Reshaping a nanobody against a protein adenylyltransferase

Our target is a protein adenylyltransferase, possibly just one domain of it: MKTLSEIHSILSTYKEELRKRYKVKDIGIFGSYVRGEEEEKSDLDILVDFEKDAEIGLLEFVNMENYLSDLLGIKVDLVEKPVLKPRIGRNILKEVIYL

Our starting binder is a nanobody: QVKLQESGGGLVQPGESLTLSCAVSVRDSEIILMGWYRQAPGKQREMVASIYGNGRTRYLDSVKGRFTVSRDNTKNTVKLQMNSLKPEDTAIYYCNALAKEDNRLYEYWGQGTQVTVSS

Folding the sequences together gives this model.
Amino acid sequence: MKTLSEIHSILSTYKEELRKRYKVKDIGIFGSYVRGEEEEKSDLDILVDFEKDAEIGLLEFVNMENYLSDLLGIKVDLVEKPVLKPRIGRNILKEVIYL
Amino acid sequence: QVKLQESGGGLVQPGESLTLSCAVSVRDSEIILMGWYRQAPGKQREMVASIYGNGRTRYLDSVKGRFTVSRDNTKNTVKLQMNSLKPEDTAIYYCNALAKEDNRLYEYWGQGTQVTVSS
Repeated sequence: MKTLSEIHSILSTYKEELRKRYKVKDIGIFGSYVRGEEEEKSDLDILVDFEKDAEIGLLEFVNMENYLSDLLGIKVDLVEKPVLKPRIGRNILKEVIYL
Repeated sequence: QVKLQESGGGLVQPGESLTLSCAVSVRDSEIILMGWYRQAPGKQREMVASIYGNGRTRYLDSVKGRFTVSRDNTKNTVKLQMNSLKPEDTAIYYCNALAKEDNRLYEYWGQGTQVTVSS
């Protein structure tokens, strides 16, 4: 099971590729891995925000999620920042750790 | 900003104990996770023990039951109690911290302290 430090290191290594390939503006980790509550089967919650000129469709979003899951060896639950609901999103934005 | 300084290493006989201490200097940061890594000659650095802000601890399988990590927030120290030491525990031990600064994660390392368990 990968630690928060290992996940952060891997994602940081690939940050520029994510920006070039998927037009990622900001990317961060939230949820159980940040709170120290993760279990062996826990999904990794990743918050993403794309550049304003990005034309990211559903297929590309799913492909990015699968790419990150393969890269990390952990099932990734990718969440787009603008679609966060105000109440739930406030807690996520407080705890998120951006790369 | 976080600065880390290890102490307490030394030379011991198999079966003896050591306590490593890490002095932590924190400015404008929230420490999320602290821990101890070790690196033996010719080997990769490996996580030994870690402790979260909520008190959860994690250990390398080979040290479970022998090593205990603890945190003293009033003295800004993190300790590693190492009991029943074995020659294979010989390594440079590093204190490590993951700190949150403006919702970004930064990793900090100490300079290391040598632990040698004679064969």

The site takes in the target's N-terminal helix, the stretch from Tyr33 to Glu39, and the tail from Leu93 to Leu99. Numbering runs sequentially along each chain, with no antibody scheme. Every structure and binding outcome here is computed, and none is measured. Each round mutates the parent, our best binder so far.

We begin with Asn103→Arg in CDR3. The asparagine packs on the target's Tyr98 and hydrogen-bonds to the backbone of Leu93, Lys94, Val96 and Tyr98. If arginine is introduced, binding is predicted to weaken. No reliable pose emerges, so we can only suspect that a long, positive side chain sits badly near the target's Lys94.

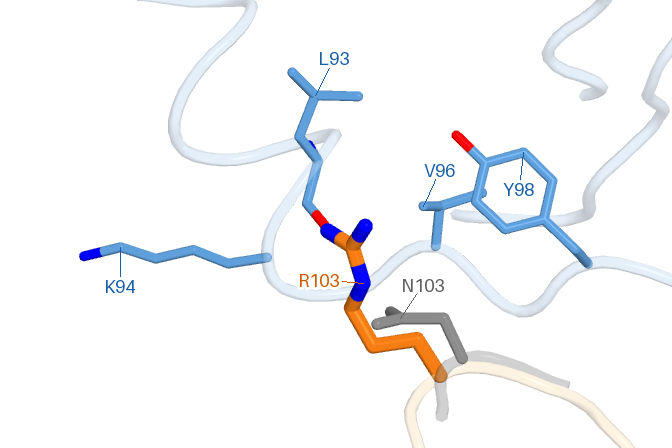
Asn103→Arg near target Leu93, Lys94, Val96 and Tyr98, with the old side chain gray, the new one orange and target residues blue. Each close-up shows one of several predicted models, with close polar atoms joined by dashes; a bond that most other predictions lack is treated as absent in the text.

Next is Arg56→Asn in CDR2. The arginine bonds to the target's backbone at Gly36 and Glu38 and forms a salt bridge with Glu38. The mutation leaves the modelled hold about as it was, and we keep the parent. Asparagine retains only the Gly36 bond. Perhaps the bridge is dispensable because the binder's Arg58 also pairs with Glu38.

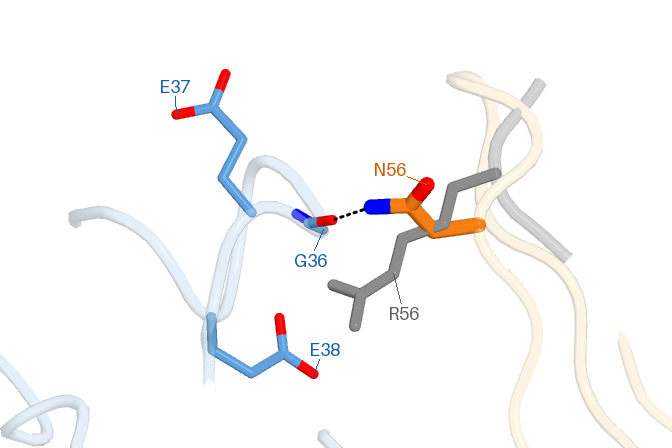
Arg56→Asn beside target Gly36, Glu37 and Glu38.

Also in CDR2, we try Tyr52→Leu. The tyrosine rests on the target's Gly36 and hydrogen-bonds to Glu38. This variant's predicted affinity probably sinks below the parent's. Its placement is uncertain, but leucine has neither a flat ring to lay against glycine nor a hydroxyl for glutamate, and either loss could matter.

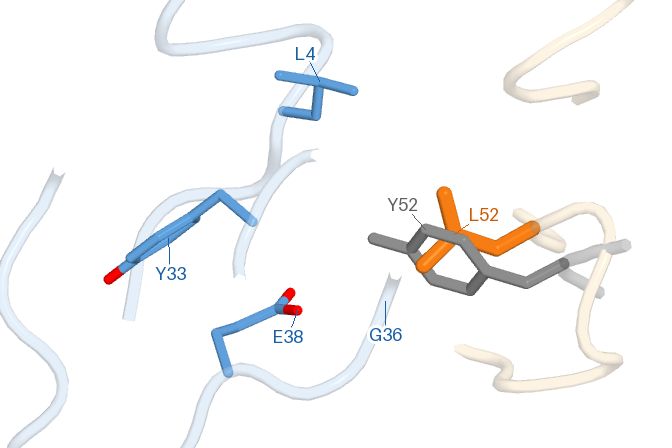
Tyr52→Leu with target Leu4, Tyr33, Gly36 and Glu38.

Back in CDR3 comes Leu105→Tyr, replacing a side chain that packs against the target's His8 and Ile97. With tyrosine in place, binding is expected to weaken. The model settles on no dependable pose. One possibility is that the hydroxyl lands in greasy surroundings, shedding its water without finding a partner.

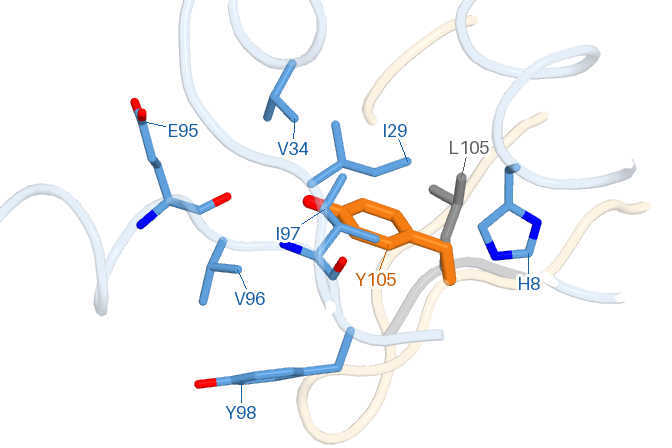
Leu105→Tyr laid onto the parent's pose, among target His8, Ile29, Val34 and Glu95 to Tyr98.

Now take Lys100→Ala, where the CDR3 lysine hydrogen-bonds to the backbone of the target's Lys94. The mutation leaves the predicted hold tighter, and this becomes the parent. Alanine only grazes the target's Ile97, but its neighbors shift. The binder's Arg104 gains a salt bridge with target Asp26, and its Leu105 pairs backbones with target Tyr98, although its Asn103 stops packing on that ring. Removing a long, charged side chain may let the loop settle against the tail.

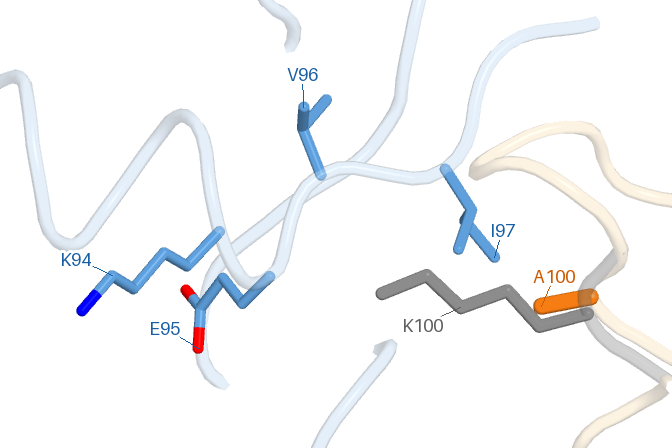
Lys100→Ala beside target Lys94, Glu95, Val96 and Ile97.

Asn54→Gln lengthens a CDR2 side chain that bonds to the backbone of the target's Arg35. The computed affinity probably falls below the parent's. There is no trustworthy pose to inspect, but since the amide is preserved, the likely trouble is reach: one extra methylene could overshoot the backbone partner.

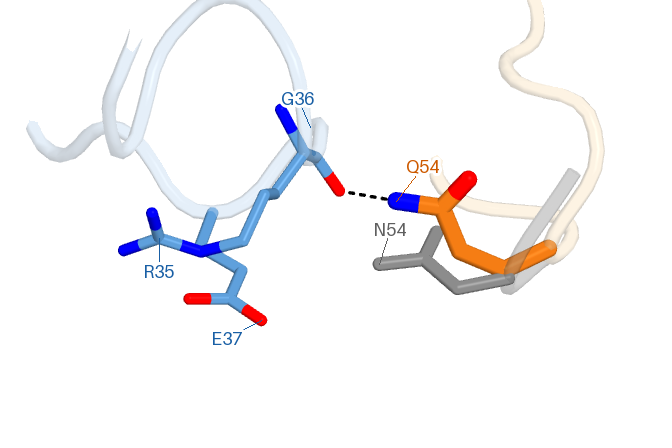
Asn54→Gln near target Arg35, Gly36 and Glu37.

We turn to Glu107→Gln in CDR3. In the current parent, the glutamate just brushes the target's Ser5 and His8. If glutamine is introduced, binding is predicted to improve greatly, and we carry it forward. Glutamine packs on Ser5 and hydrogen-bonds to its backbone, as well as to His8 and Ser9. The binder's Ile32 and Tyr37 gain packing on target Ile97 and Glu6 respectively, while a few contacts elsewhere lapse. Shedding the charge plausibly eases the approach to a helix that carries the acidic Glu6.

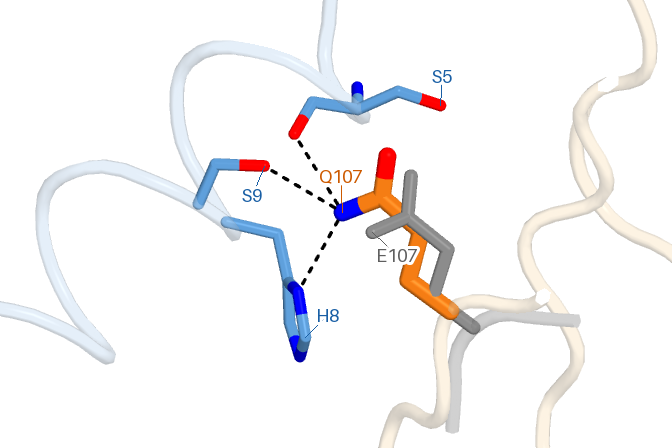
Glu107→Gln against target Ser5, His8 and Ser9.

At the same position, Gln107→Leu replaces the amide that bonds to those three helix residues. The modelled grip is about unchanged, so glutamine stays. Leucine hardly touches them, and the binder's Asn96 loses a bond to target Ser5 while its Tyr37 gains one to Glu6. This suggests that the earlier gain owes more to removing the negative charge than to glutamine's hydrogen bonds.

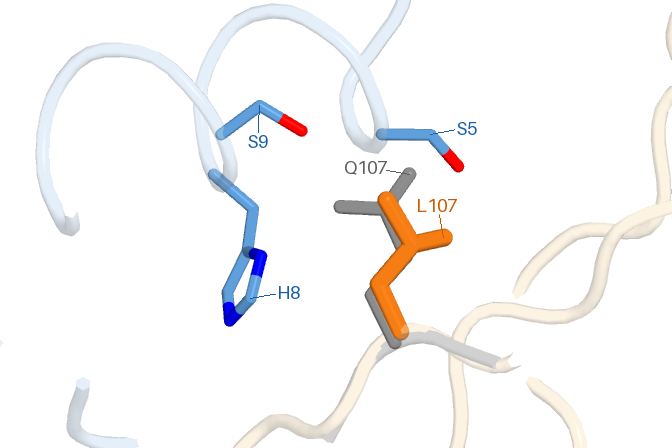
Gln107→Leu against target Ser5, His8 and Ser9.

In CDR1 we try Leu33→Thr, where the leucine packs on the target's Leu4. Predicted affinity probably drops below the parent's. Threonine makes only glancing contact with Ser5, and at the target's Thr3, a hydrogen bond from binder Tyr37 gives way to packing by binder Arg58. A shorter, more polar side chain seems unable to cover Leu4.

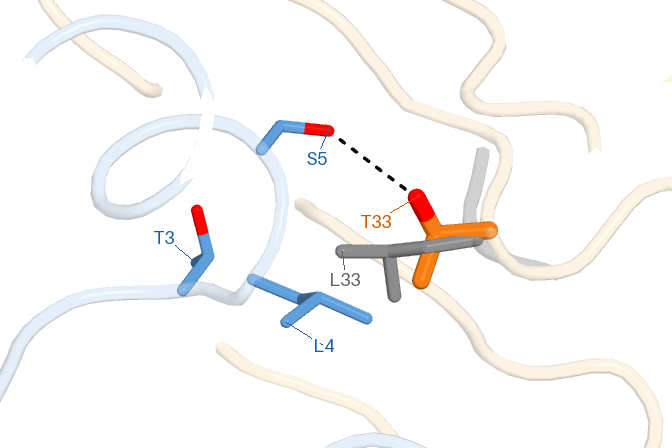
Leu33→Thr beside target Thr3, Leu4 and Ser5.

Then comes Asn54→Tyr. By now this asparagine bonds to the target's backbone at both Arg35 and Gly36. With tyrosine there, binding is expected to weaken. The new residue packs on Gly36 and keeps that bond, but the Arg35 bond goes, as does packing between binder Ile32 and target Ile97. Taken with glutamine, this points to a position that needs a short polar side chain.

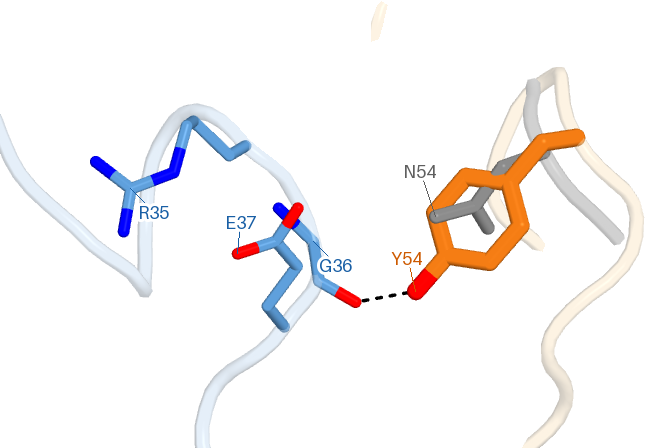
Asn54→Tyr near target Arg35, Gly36 and Glu37.

Consider Arg104→His in CDR3. The arginine packs on the target's Tyr98, bonds to the Leu99 backbone and bridges to Asp26, while lying near the like-charged Lys15. The swap leaves the predicted hold much as it was, and the parent stands. Histidine keeps only the Tyr98 packing. Lost attraction and relieved repulsion may roughly cancel.

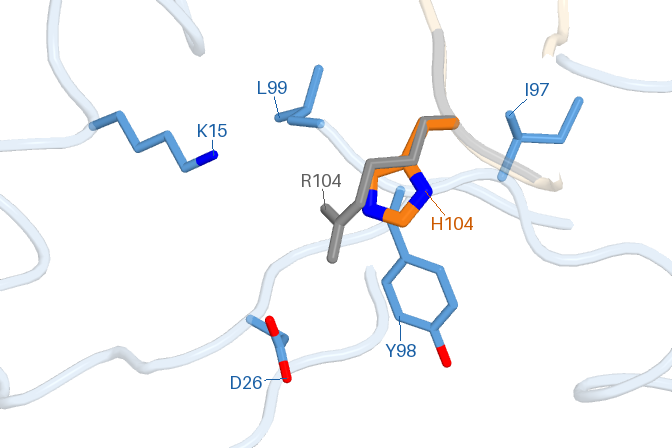
Arg104→His with target Lys15, Asp26, Ile97, Tyr98 and Leu99.

Tyr106→Phe removes the hydroxyl from a CDR3 residue that scarcely meets the target's His8. Computed affinity probably stays level, so we keep tyrosine. Phenylalanine is just as marginal a contact, and the hydroxyl apparently contributes little here.

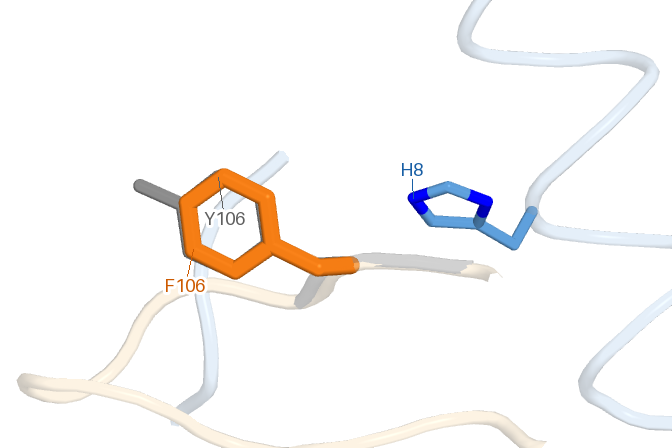
Tyr106→Phe near target His8.

Next door we try Leu105→Ile. The leucine packs on the target's His8 and Ile97, and its backbone bonds to His8 and Tyr98. With isoleucine, binding is predicted to stay about the same, and the parent is unchanged. Packing spreads to the target's Tyr98 and Leu99, but the His8 bond disappears and binder Ala100 comes off Ile97. Despite some added contacts nearby, this looks like an even trade between hydrophobic side chains of equal size.

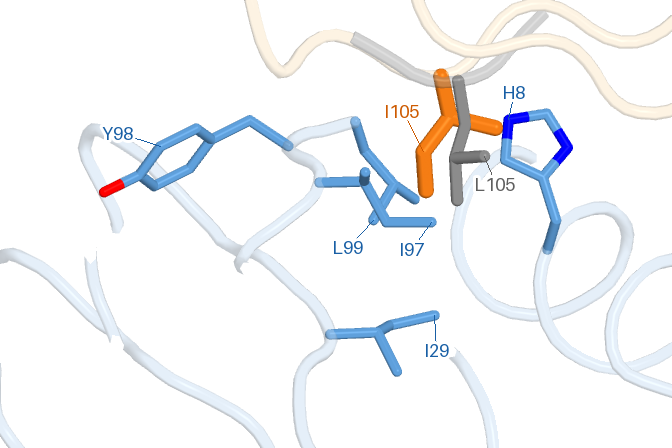
Leu105→Ile among target His8, Ile29, Ile97, Tyr98 and Leu99.

Leu105→Phe replaces the same leucine, lying against the target's His8 and Ile97. It leaves the modelled hold tighter, and we have a new parent. The ring keeps that packing and also reaches the target's Leu4 and Ile29. The backbone pairing with Tyr98 survives, and binder Asn103 regains bonds to the Lys94 and Val96 backbone. Phenylalanine seems to fill a hydrophobic hollow more completely. That would fit tyrosine's hydroxyl being the earlier problem, though tyrosine was tried in a different parent.

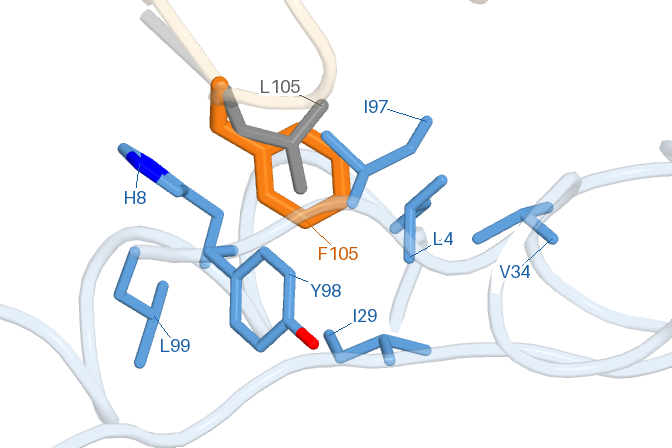
Leu105→Phe among target Leu4, His8, Ile29, Val34, Ile97, Tyr98 and Leu99.

Now we try Arg104→Thr. In this parent the arginine still contacts the target's Tyr98 and Leu99 and sits near Lys15, but has no bridge to Asp26. Predicted affinity probably holds level, and arginine remains. Threonine merely skims Ile97 and Tyr98. As with histidine, arginine's contacts appear to bring little net benefit.

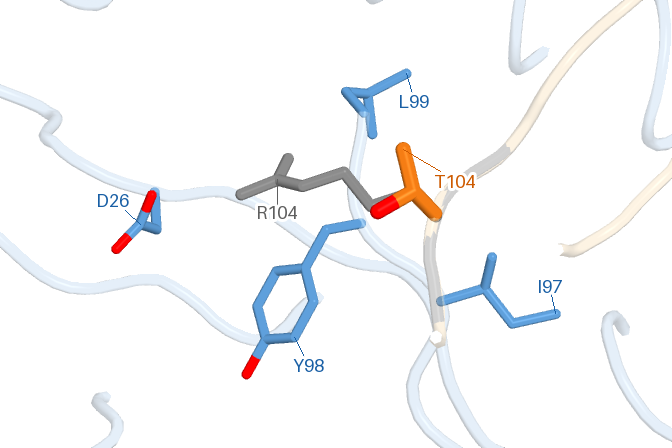
Arg104→Thr with target Asp26, Ile97, Tyr98 and Leu99.

With Asn103→Phe, we replace a residue that bonds to the target's backbone at Lys94, Val96 and Tyr98. Binding is expected to stay about the same, so we keep the parent. Only the backbone-to-backbone bond with Tyr98 remains, which may be the part that matters. Since a bulky ring is tolerated, arginine's earlier setback may reflect charge more than size, though the parents differ.

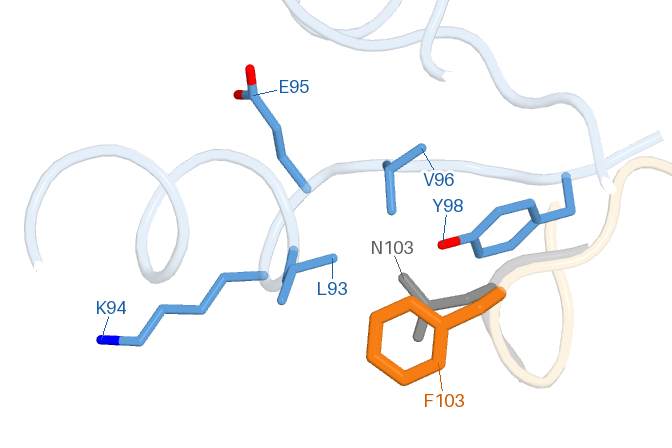
Asn103→Phe near target Leu93, Lys94, Glu95, Val96 and Tyr98.

Ser50→Ala alters a CDR2 residue in faint contact with the target's Thr3. It leaves the predicted hold looser. Alanine's contact is equally faint, so the position's own contacts do not explain this. However, binder Tyr52 loses its bond to the target's Tyr33 backbone and its packing on Glu38, and binder Asn54 loses its Gly36 bond. The serine may help hold CDR2 in shape.

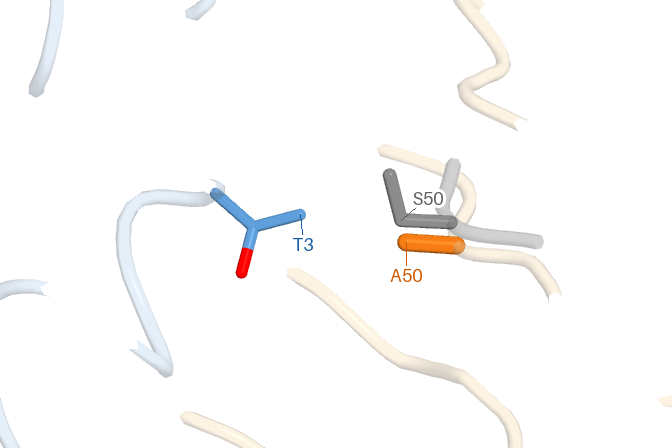
Ser50→Ala near target Thr3.

The best design overall carries Lys100→Ala + Leu105→Phe + Glu107→Gln. It has a confidently modelled interface and is predicted to bind far better than the starting nanobody: QVKLQESGGGLVQPGESLTLSCAVSVRDSEIILMGWYRQAPGKQREMVASIYGNGRTRYLDSVKGRFTVSRDNTKNTVKLQMNSLKPEDTAIYYCNALAAEDNRFYQYWGQGTQVTVSS

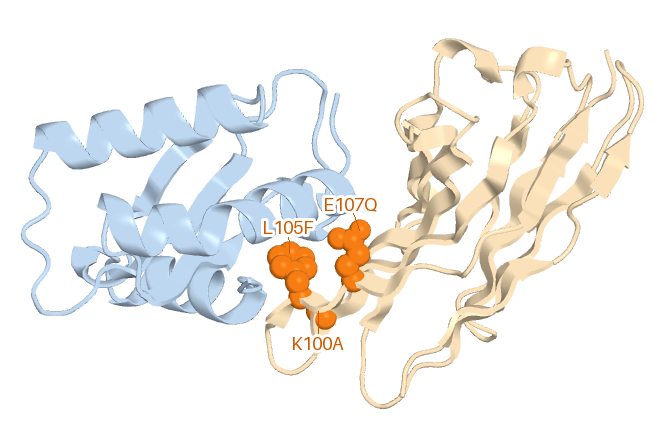
The whole final complex, with the target pale blue, the binder pale orange and the side chains that differ from the start as orange spheres.

So what does this target want? In CDR3, the predictions favor phenylalanine at binder position 105, filling the space between the target's Leu4, His8, Ile29 and Ile97, with the backbone at 103 and 105 paired to target Tyr98. They favor a small side chain at 100 and an uncharged one at 107, facing the N-terminal helix. In CDR1, they favor keeping the hydrophobic Leu33 over target Leu4. In CDR2, they favor Tyr52 against the target's Gly36 and Glu38, the short Asn54 against its backbone, and Ser50 in apparent support.

Binder positions 56, 104 and 106 tolerate the replacements tried. What the predictions advise against is negative charge at 107, lysine at 100, arginine at 103, tyrosine at 105, anything longer at 54, and trimming the side chains at 33, 50 or 52.